The target is a DUF4406 domain-containing protein from Gordonia, possibly a single domain of it.

Target sequence: MAAHRIYISGPMTGYPSFNFPAFEQAANMLRAIGYDVVSPHEFGEEGEGKSWADYLREDLIAMLDGCTAVATLTGWEESRGAQLEVHVASALEMRVERLEWWAAQPVFGSAV

Starting minibinder: SPEDEEFEAEMERYDRAMDALEEVLEEVKEELAEGDSEEDREMIEVITDLLALLRARKAARKAAHQQ

Structure prediction before any mutation:
Amino acid sequence: MAAHRIYISGPMTGYPSFNFPAFEQAANMLRAIGYDVVSPHEFGEEGEGKSWADYLREDLIAMLDGCTAVATLTGWEESRGAQLEVHVASALEMRVERLEWWAAQPVFGSAV
Amino acid sequence: SPEDEEFEAEMERYDRAMDALEEVLEEVKEELAEGDSEEDREMIEVITDLLALLRARKAARKAAHQQ
């Protein structure tokens, strides 16, 4: 059974501190269970001049670069960026589940 | 060899997944074009750039595979 590499998808723009606390909590929780985690809050902020579109492109590239699953945060349904991430992940047949579902799974990840 | 067969199968799944992703992204872009919101226009821009990136990656993979 291969462990998942989970991308964390959720709203960032419009939230205080870009919602980093929620992403950090999710990443810590999933890593404590044993998953490998990719979360956009951990991408270093690069210099000035990046648009919302630039960040979304970088996030999608990171998700496509080896992730096998997505964990969604509260509010993802109202975020156009997270909606696109989930849509892309679903088209690629990645497992998409809300964070709480992943947190309830066995330490070694999903049984398949 | 088994390793070669497994590698080739994984490459084919990846290529099929990328083709499916391109189709989905084109469909989403087409649906957004029916709207007229500023947010839809920004999303179309992101999708357009992502499609260009994916197509460039696909071309690079094909060139490497033909060696």

All structures and binding outcomes here are computed predictions, not measurements.

## Step 1

Problem: The starting binder has no reliably modelled position on the target, so its Ala17, in helix 1, has no known partner. Would Ala17→Arg give a firmer predicted hold?

Solution: Yes, a firmer one. Arg17 lies against the target's Leu92 and forms a salt bridge with its Glu93, probably anchoring the helix. This variant becomes the parent sequence, the best so far, on which further replacements are made and judged.

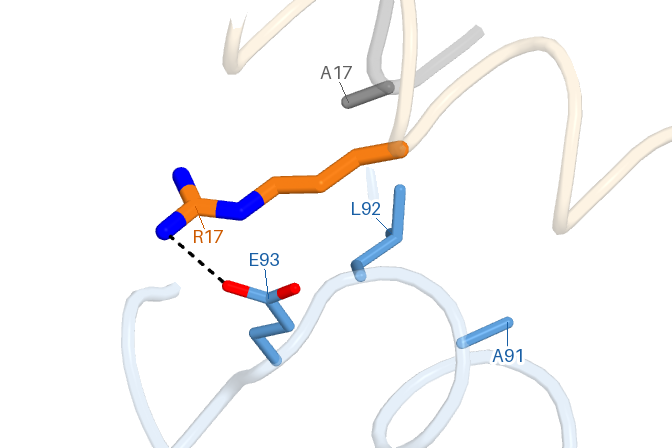
Ala17→Arg near the target's Ala91, Leu92 and Glu93, with the old side chain gray, the new one orange and target residues blue. Each close-up shows one of several predicted models, with close polar atoms joined by dashes; the description keeps to bonds found in a majority of the models.

## Step 2

Problem: The binder's Asp40, in helix 2, forms a salt bridge with the target's Arg80. What is the expected affinity change for Asp40→Asn?

Solution: A decrease, so the parent stays. The binder loses its defined position. Asparagine is similar in size but neutral, suggesting that this early interface depends on the charge pair.

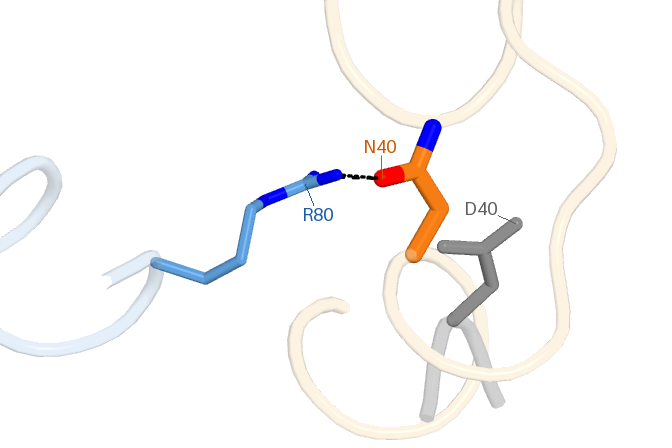
Asp40→Asn beside the target's Arg80.

## Step 3

Problem: Val46, in binder helix 2, rests against the target's Ala53, Leu56 and Arg57. What happens to predicted binding with Val46→Glu?

Solution: It drops sharply, and the parent is kept. No reliable binding arrangement remains. Burying a carboxylate against this largely nonpolar patch is probably costly, even with an arginine nearby.

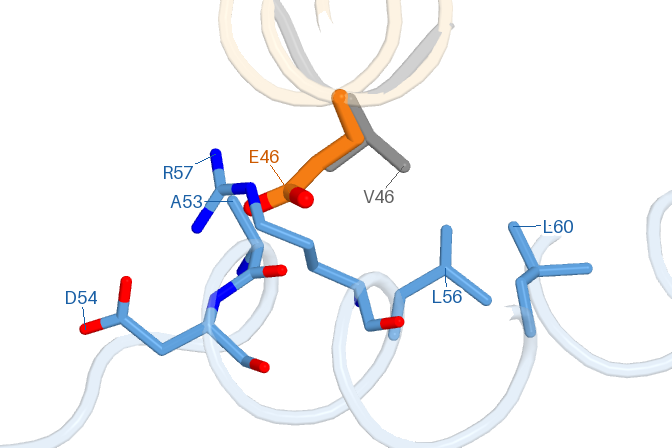
Val46→Glu, laid onto the parent's pose, near the target's Ala53, Leu56 and Arg57.

## Step 4

Problem: Leu50, in binder helix 2, contacts the target's Leu64. Would Leu50→Val tighten the modelled hold?

Solution: Yes, and Val50 joins the parent sequence. It meets the target's Leu60 instead. The shorter side chain, still hydrophobic, may let the helix sit more snugly.

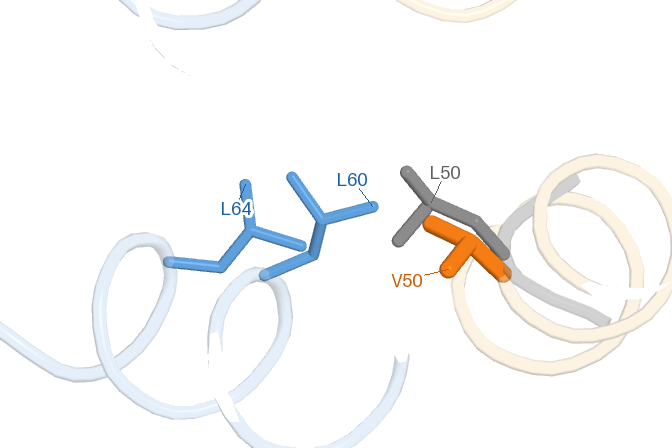
Leu50→Val with the target's Leu60 and Leu64.

## Step 5

Problem: The binder's Leu21 touches target Val88 and Leu92, and its Val46 touches target Ala53, Leu56 and Arg57. Its Ile47 meets target Leu84, and its own Arg57 pairs with target Asp65. What affinity change is expected from Leu21→Ser, Val46→Asp, Ile47→Val and Arg57→Tyr together?

Solution: A large decrease, leaving the parent in place. The binder no longer docks reliably. The blame cannot be apportioned, although Asp46 puts an acid where glutamate fared badly.

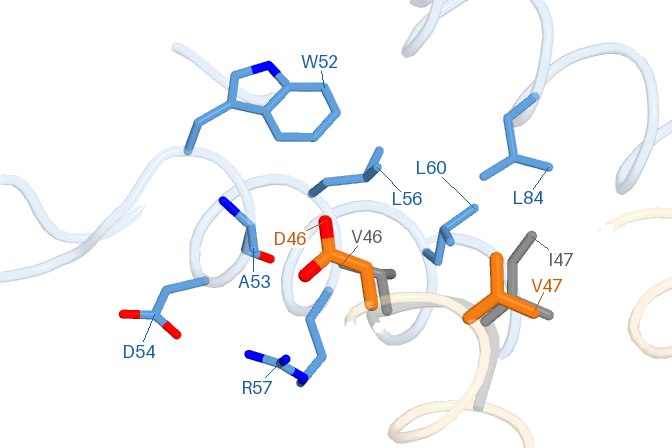
Val46→Asp and Ile47→Val, laid onto the parent's pose, near the target's Ala53, Leu56, Arg57 and Leu84.

## Step 6

Problem: Arg57, in binder helix 2, makes a salt bridge with the target's Asp65. How does predicted binding respond to Arg57→His alone?

Solution: It falls steeply, and the replacement is dropped. The binder's placement becomes uncertain. This parent may rely on the bridge, or the short, polar ring may fit poorly here, so the result does not prove that charge is required.

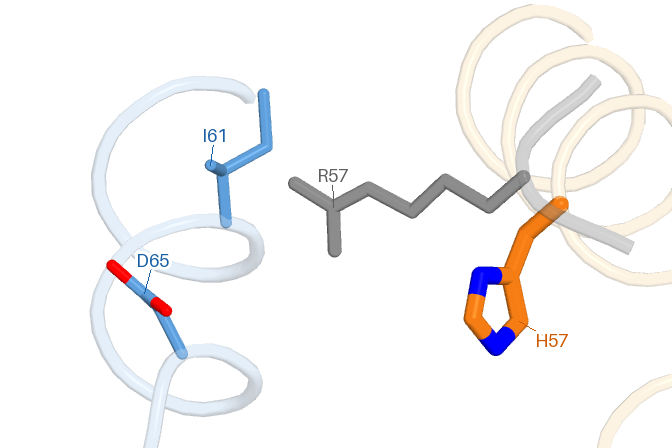
Arg57→His near the target's Ile61 and Asp65.

## Step 7

Problem: The binder's Arg17 contacts the target's Leu92 and pairs with its Glu93. Would Arg17→Glu be predicted to hold more firmly?

Solution: No, far less firmly, so Arg17 stays. Glu17 finds no lasting partner, and the binder's Glu39 loses the target's Trp52. Reversing the charge probably turns attraction to Glu93 into repulsion.

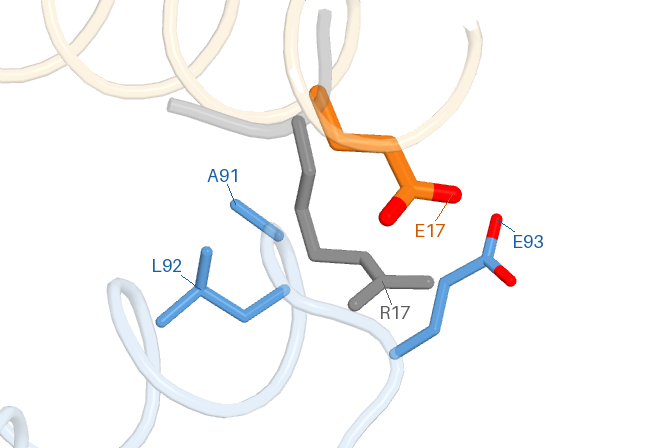
Arg17→Glu near the target's Ala91, Leu92 and Glu93.

## Step 8

Problem: Ala20, in binder helix 1, has no consistent partner, while Val46 sits against target Ala53, Leu56 and Arg57. What is the expected affinity change for Ala20→Leu with Val46→Ile?

Solution: A decrease, and the parent stands. Leu20 reaches target Leu92 and Ile46 adds target Trp52, but the binder shifts. Its Arg16 takes over target Glu93 from Arg17, which now hydrogen-bonds to the target backbone at Leu64 and Cys67. Binder Leu21 and Val24 lose target Leu92 and Ala91, respectively. The added bulk may not fit the rest of this binding face.

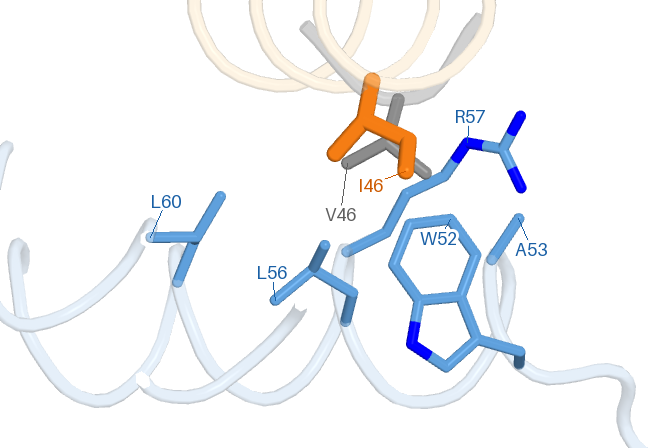
Val46→Ile among the target's Trp52, Ala53, Leu56 and Arg57.

## Step 9

Problem: Binder Ala20 and Val46 are as before, while in helix 2 Ile47 touches target Leu84 and Leu53 touches target Ile61. What happens to modelled binding with Ala20→Leu, Val46→Ile, Ile47→Leu and Leu53→Ala?

Solution: It goes up, and all four enter the parent sequence. Leu20 meets target Leu92 and Glu93, Ile46 meets target Ala53 and Arg57, Leu47 grazes target Leu60 and Val88, and the binder's Ala53 keeps target Ile61.

The binder shifts here too. Its Tyr14 hydrogen-bonds to target Asp65, its Arg16 takes over target Glu93, and its Arg17 bonds to the backbone of target Leu64, while its Leu21 and Val24 lose contacts. Only the replacements at 47 and 53 distinguish this from step 8, so one or both may make room for the added bulk.

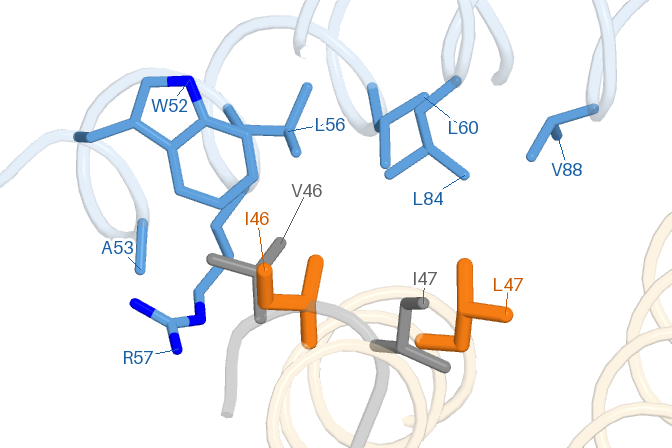
Val46→Ile and Ile47→Leu near the target's Ala53, Arg57, Leu60, Leu84 and Val88.

## Step 10

Problem: In helix 1, the binder's Tyr14 hydrogen-bonds to target Asp65. Its Arg17 bonds to the backbone of target Leu64 and Cys67 and lies against Leu92 and Met94. Would Tyr14→Trp with Arg17→Gly strengthen the predicted hold?

Solution: No, it weakens, and neither is kept. Trp14 only brushes Asp65, and Gly17 has no stable contact. Binder Val24, Leu25 and Val28 gain contacts, but the salt bridges to target Glu93 and Arg80 disappear. Losing arginine's anchoring is a plausible cause, though the replacements are not separated.

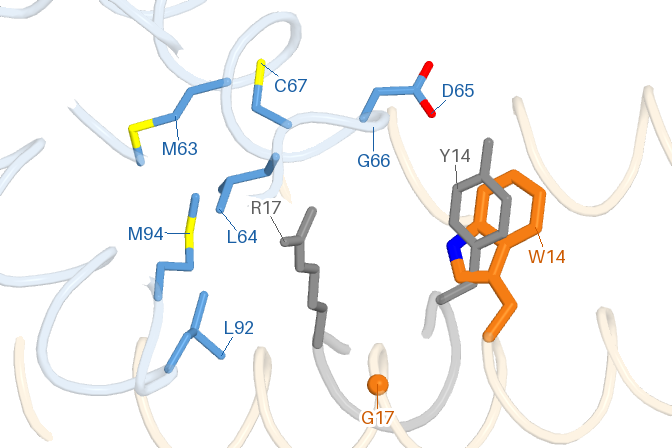
Arg17→Gly and Tyr14→Trp near the target's Leu64, Asp65, Cys67, Leu92 and Met94.

## Step 11

Problem: Met43, in binder helix 2, rests on the target's Leu84. What affinity change is expected for Met43→Arg?

Solution: An increase, and Arg43 is carried forward. It still contacts Leu84, presumably through its hydrocarbon stem. Binder Ile46 gains target Trp52 and Leu56, while Val50 loses target Arg57. No new salt bridge appears, so the benefit may lie in a slight reseating of the helix.

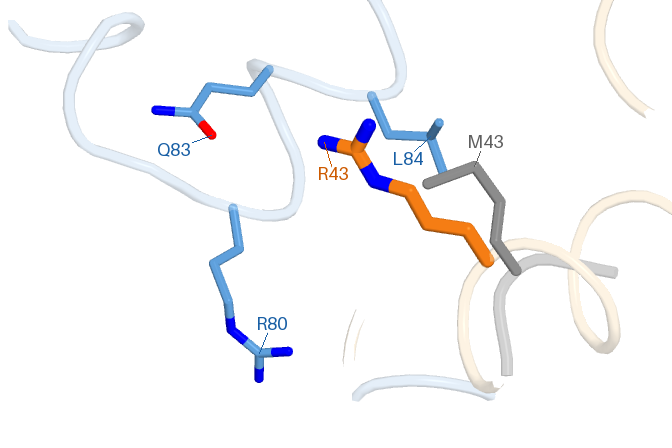
Met43→Arg beside the target's Arg80, Gln83 and Leu84.

## Step 12

Problem: In helix 2, the binder's Glu42 touches target Trp52 and pairs with Arg80, and its Val50 touches target Leu60 and Ile61. What happens to predicted binding with Glu42→Arg and Val50→Ile?

Solution: It drops greatly, so the parent is unchanged. Arg42 keeps Trp52, but the salt bridge is gone. Ile50 retains valine's partners and adds target Arg57. Repulsion from Arg80, crowding at position 50, or both could be responsible.

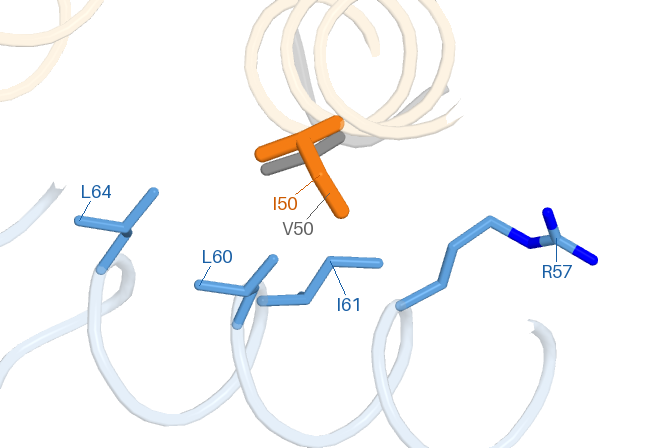
Val50→Ile with the target's Arg57, Leu60, Ile61 and Leu64.

## Step 13

Problem: Gln66, at the end of binder helix 2, makes no regular contact with the target. Would Gln66→Ala give a firmer computed hold?

Solution: No, it is about as firm as before, and Gln66 stays. Alanine finds no partner either, as this position appears to lie outside the interface.

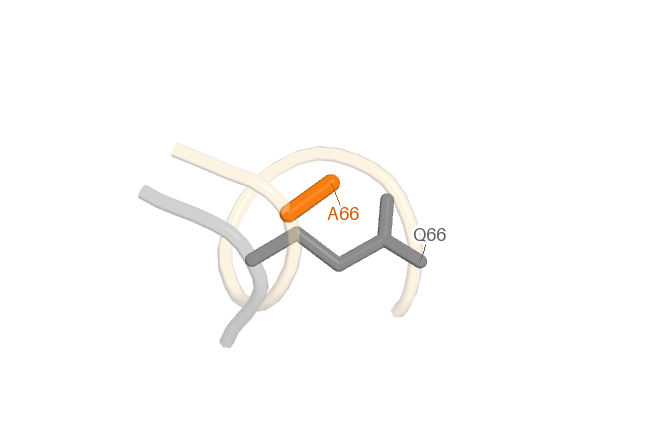
Gln66→Ala, with no target residue close enough to draw.

## Step 14

Problem: Neither Val28 in binder helix 1 nor Ala64 in helix 2 consistently touches the target. What is the expected affinity change for Val28→Phe with Ala64→Arg?

Solution: An increase, and both join the parent sequence. Phe28 reaches target Leu84, while Arg64 stays out of contact. Binder Leu47 gains target Val88, and Val50 regains target Arg57. The ring may extend the hydrophobic interface, though it is not tested alone.

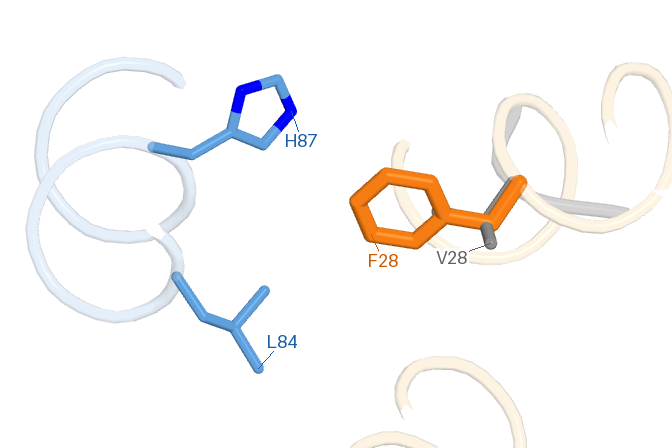
Val28→Phe near the target's Leu84 and His87.

## Step 15

Problem: The binder's Arg57 lies against the target's Asp65 and forms a salt bridge with it. How does predicted binding respond to Arg57→Leu?

Solution: It stays about level, and the parent keeps arginine. Leu57 still touches Asp65, without the bridge. Leucine may fit better than histidine does in step 6, or the more developed interface may need the bridge less.

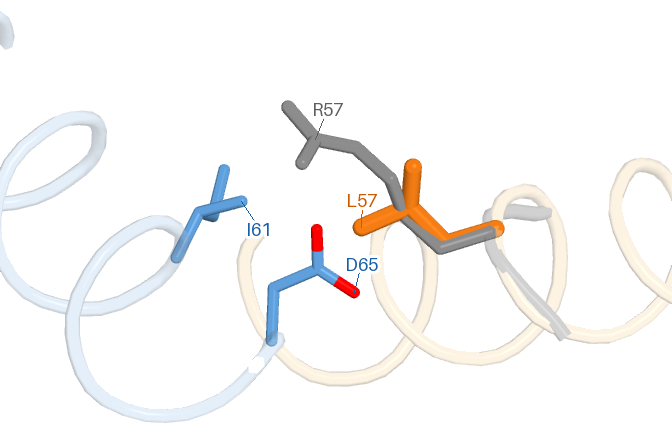
Arg57→Leu near the target's Ile61 and Asp65.

## Step 16

Problem: The binder's Arg17 bonds to the backbone of target Leu64 and Cys67 and touches Leu92 and Met94. Its Leu21 skims target Leu64, Val88 and Leu92, its Glu27 skims target His87, and its Arg43 rests on target Leu84. Would Arg17→Lys, Leu21→Ile, Glu27→Tyr and Arg43→Lys tighten the predicted hold?

Solution: No, it is far weaker, and all are discarded. Ile21, Tyr27 and Lys43 contact target Leu64, His87 and Leu84, respectively, but Lys17 keeps only Leu64 and Leu92. Binder Tyr14 loses its hydrogen bond, and Leu20 and Leu47 lose contacts. Lysine may be unable to reproduce arginine's spread of hydrogen bonds, though any of the four could contribute.

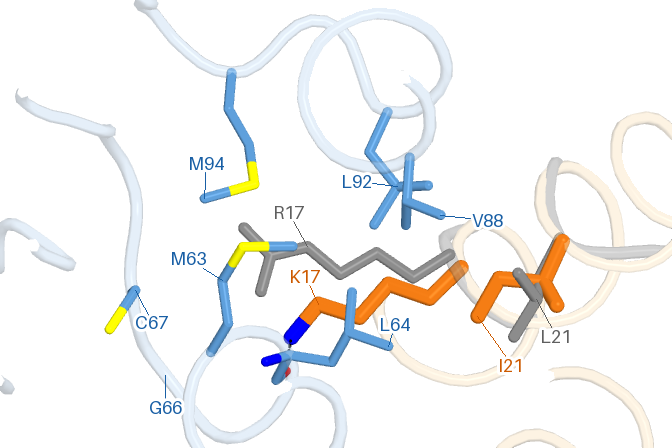
Arg17→Lys and Leu21→Ile near the target's Leu64, Cys67, Val88, Leu92 and Met94.

## Step 17

Problem: The binder's Tyr14 hydrogen-bonds to target Asp65, and its Asp40 now has no regular partner. Its Arg43 touches target Leu84, and its Ile46 touches target Trp52, Ala53 and Arg57. What affinity change is expected from Tyr14→Met, Asp40→Thr, Arg43→Glu and Ile46→Val?

Solution: None to speak of, so the parent remains. Met14 only grazes Asp65, Thr40 has no partner, and Val46 meets target Ala53 and Leu56. Glu43 touches target Trp52 and pairs with Arg80, which binder Glu39 also engages, while Leu47 loses target Leu84 and Val88. The gains and losses may cancel.

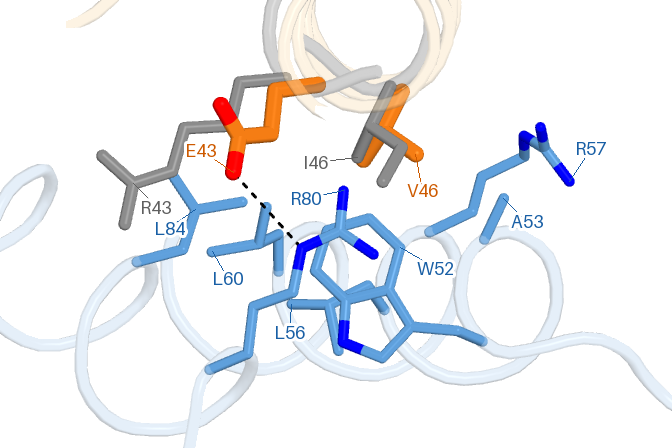
Ile46→Val and Arg43→Glu near the target's Trp52, Ala53, Leu56, Arg80 and Leu84.

## What the target favors

The best design comes from step 14, with a confidently modelled interface and far better predicted binding than the start.

Final sequence: SPEDEEFEAEMERYDRRMDLLEEVLEEFKEELAEGDSEEDRERIEILTDVLAALRARKAARKARHQQ

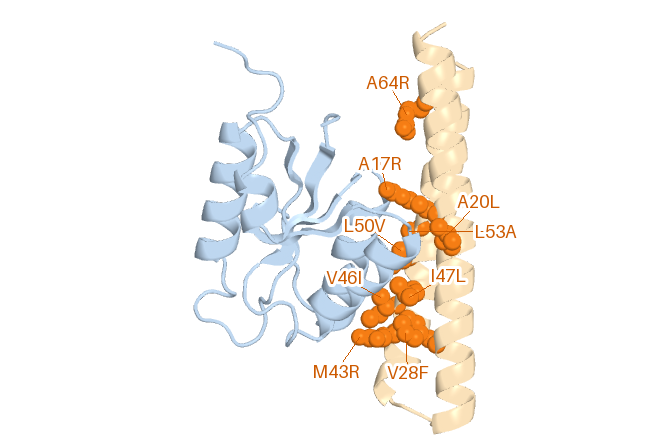
The final complex, with the target pale blue, the binder pale orange and side chains that differ from the start as orange spheres.

The predictions favor a hydrophobic center on the binder: Ile or Val at 46 against target Ala53, a compact Val50 against target Leu60 and Ile61, and Leu54 against target Leu64. Binder Phe28, Leu47 and Arg43 cover target Leu84. Leu20, against target Leu92, is favored in the company of Leu47 and a small Ala53.

Around this center, they favor arginine at binder position 17, reaching the target backbone at Leu64 and Cys67. Complementary charges line the rim: binder Arg16, Glu42, Asp49 and Arg57 pair with target Glu93, Arg80, Arg57 and Asp65, respectively. Binder Tyr14 also bonds to Asp65, although designs lacking that bond or the Arg57 bridge can fare about as well.

The predictions argue against acids at binder positions 17 and 46 and, at least in an early parent, histidine at 57 or asparagine at 40. Combinations containing Gly17, Lys17, or Arg42 with Ile50 also fare poorly. Added bulk appears to help only where the rest of the binding face can accommodate it.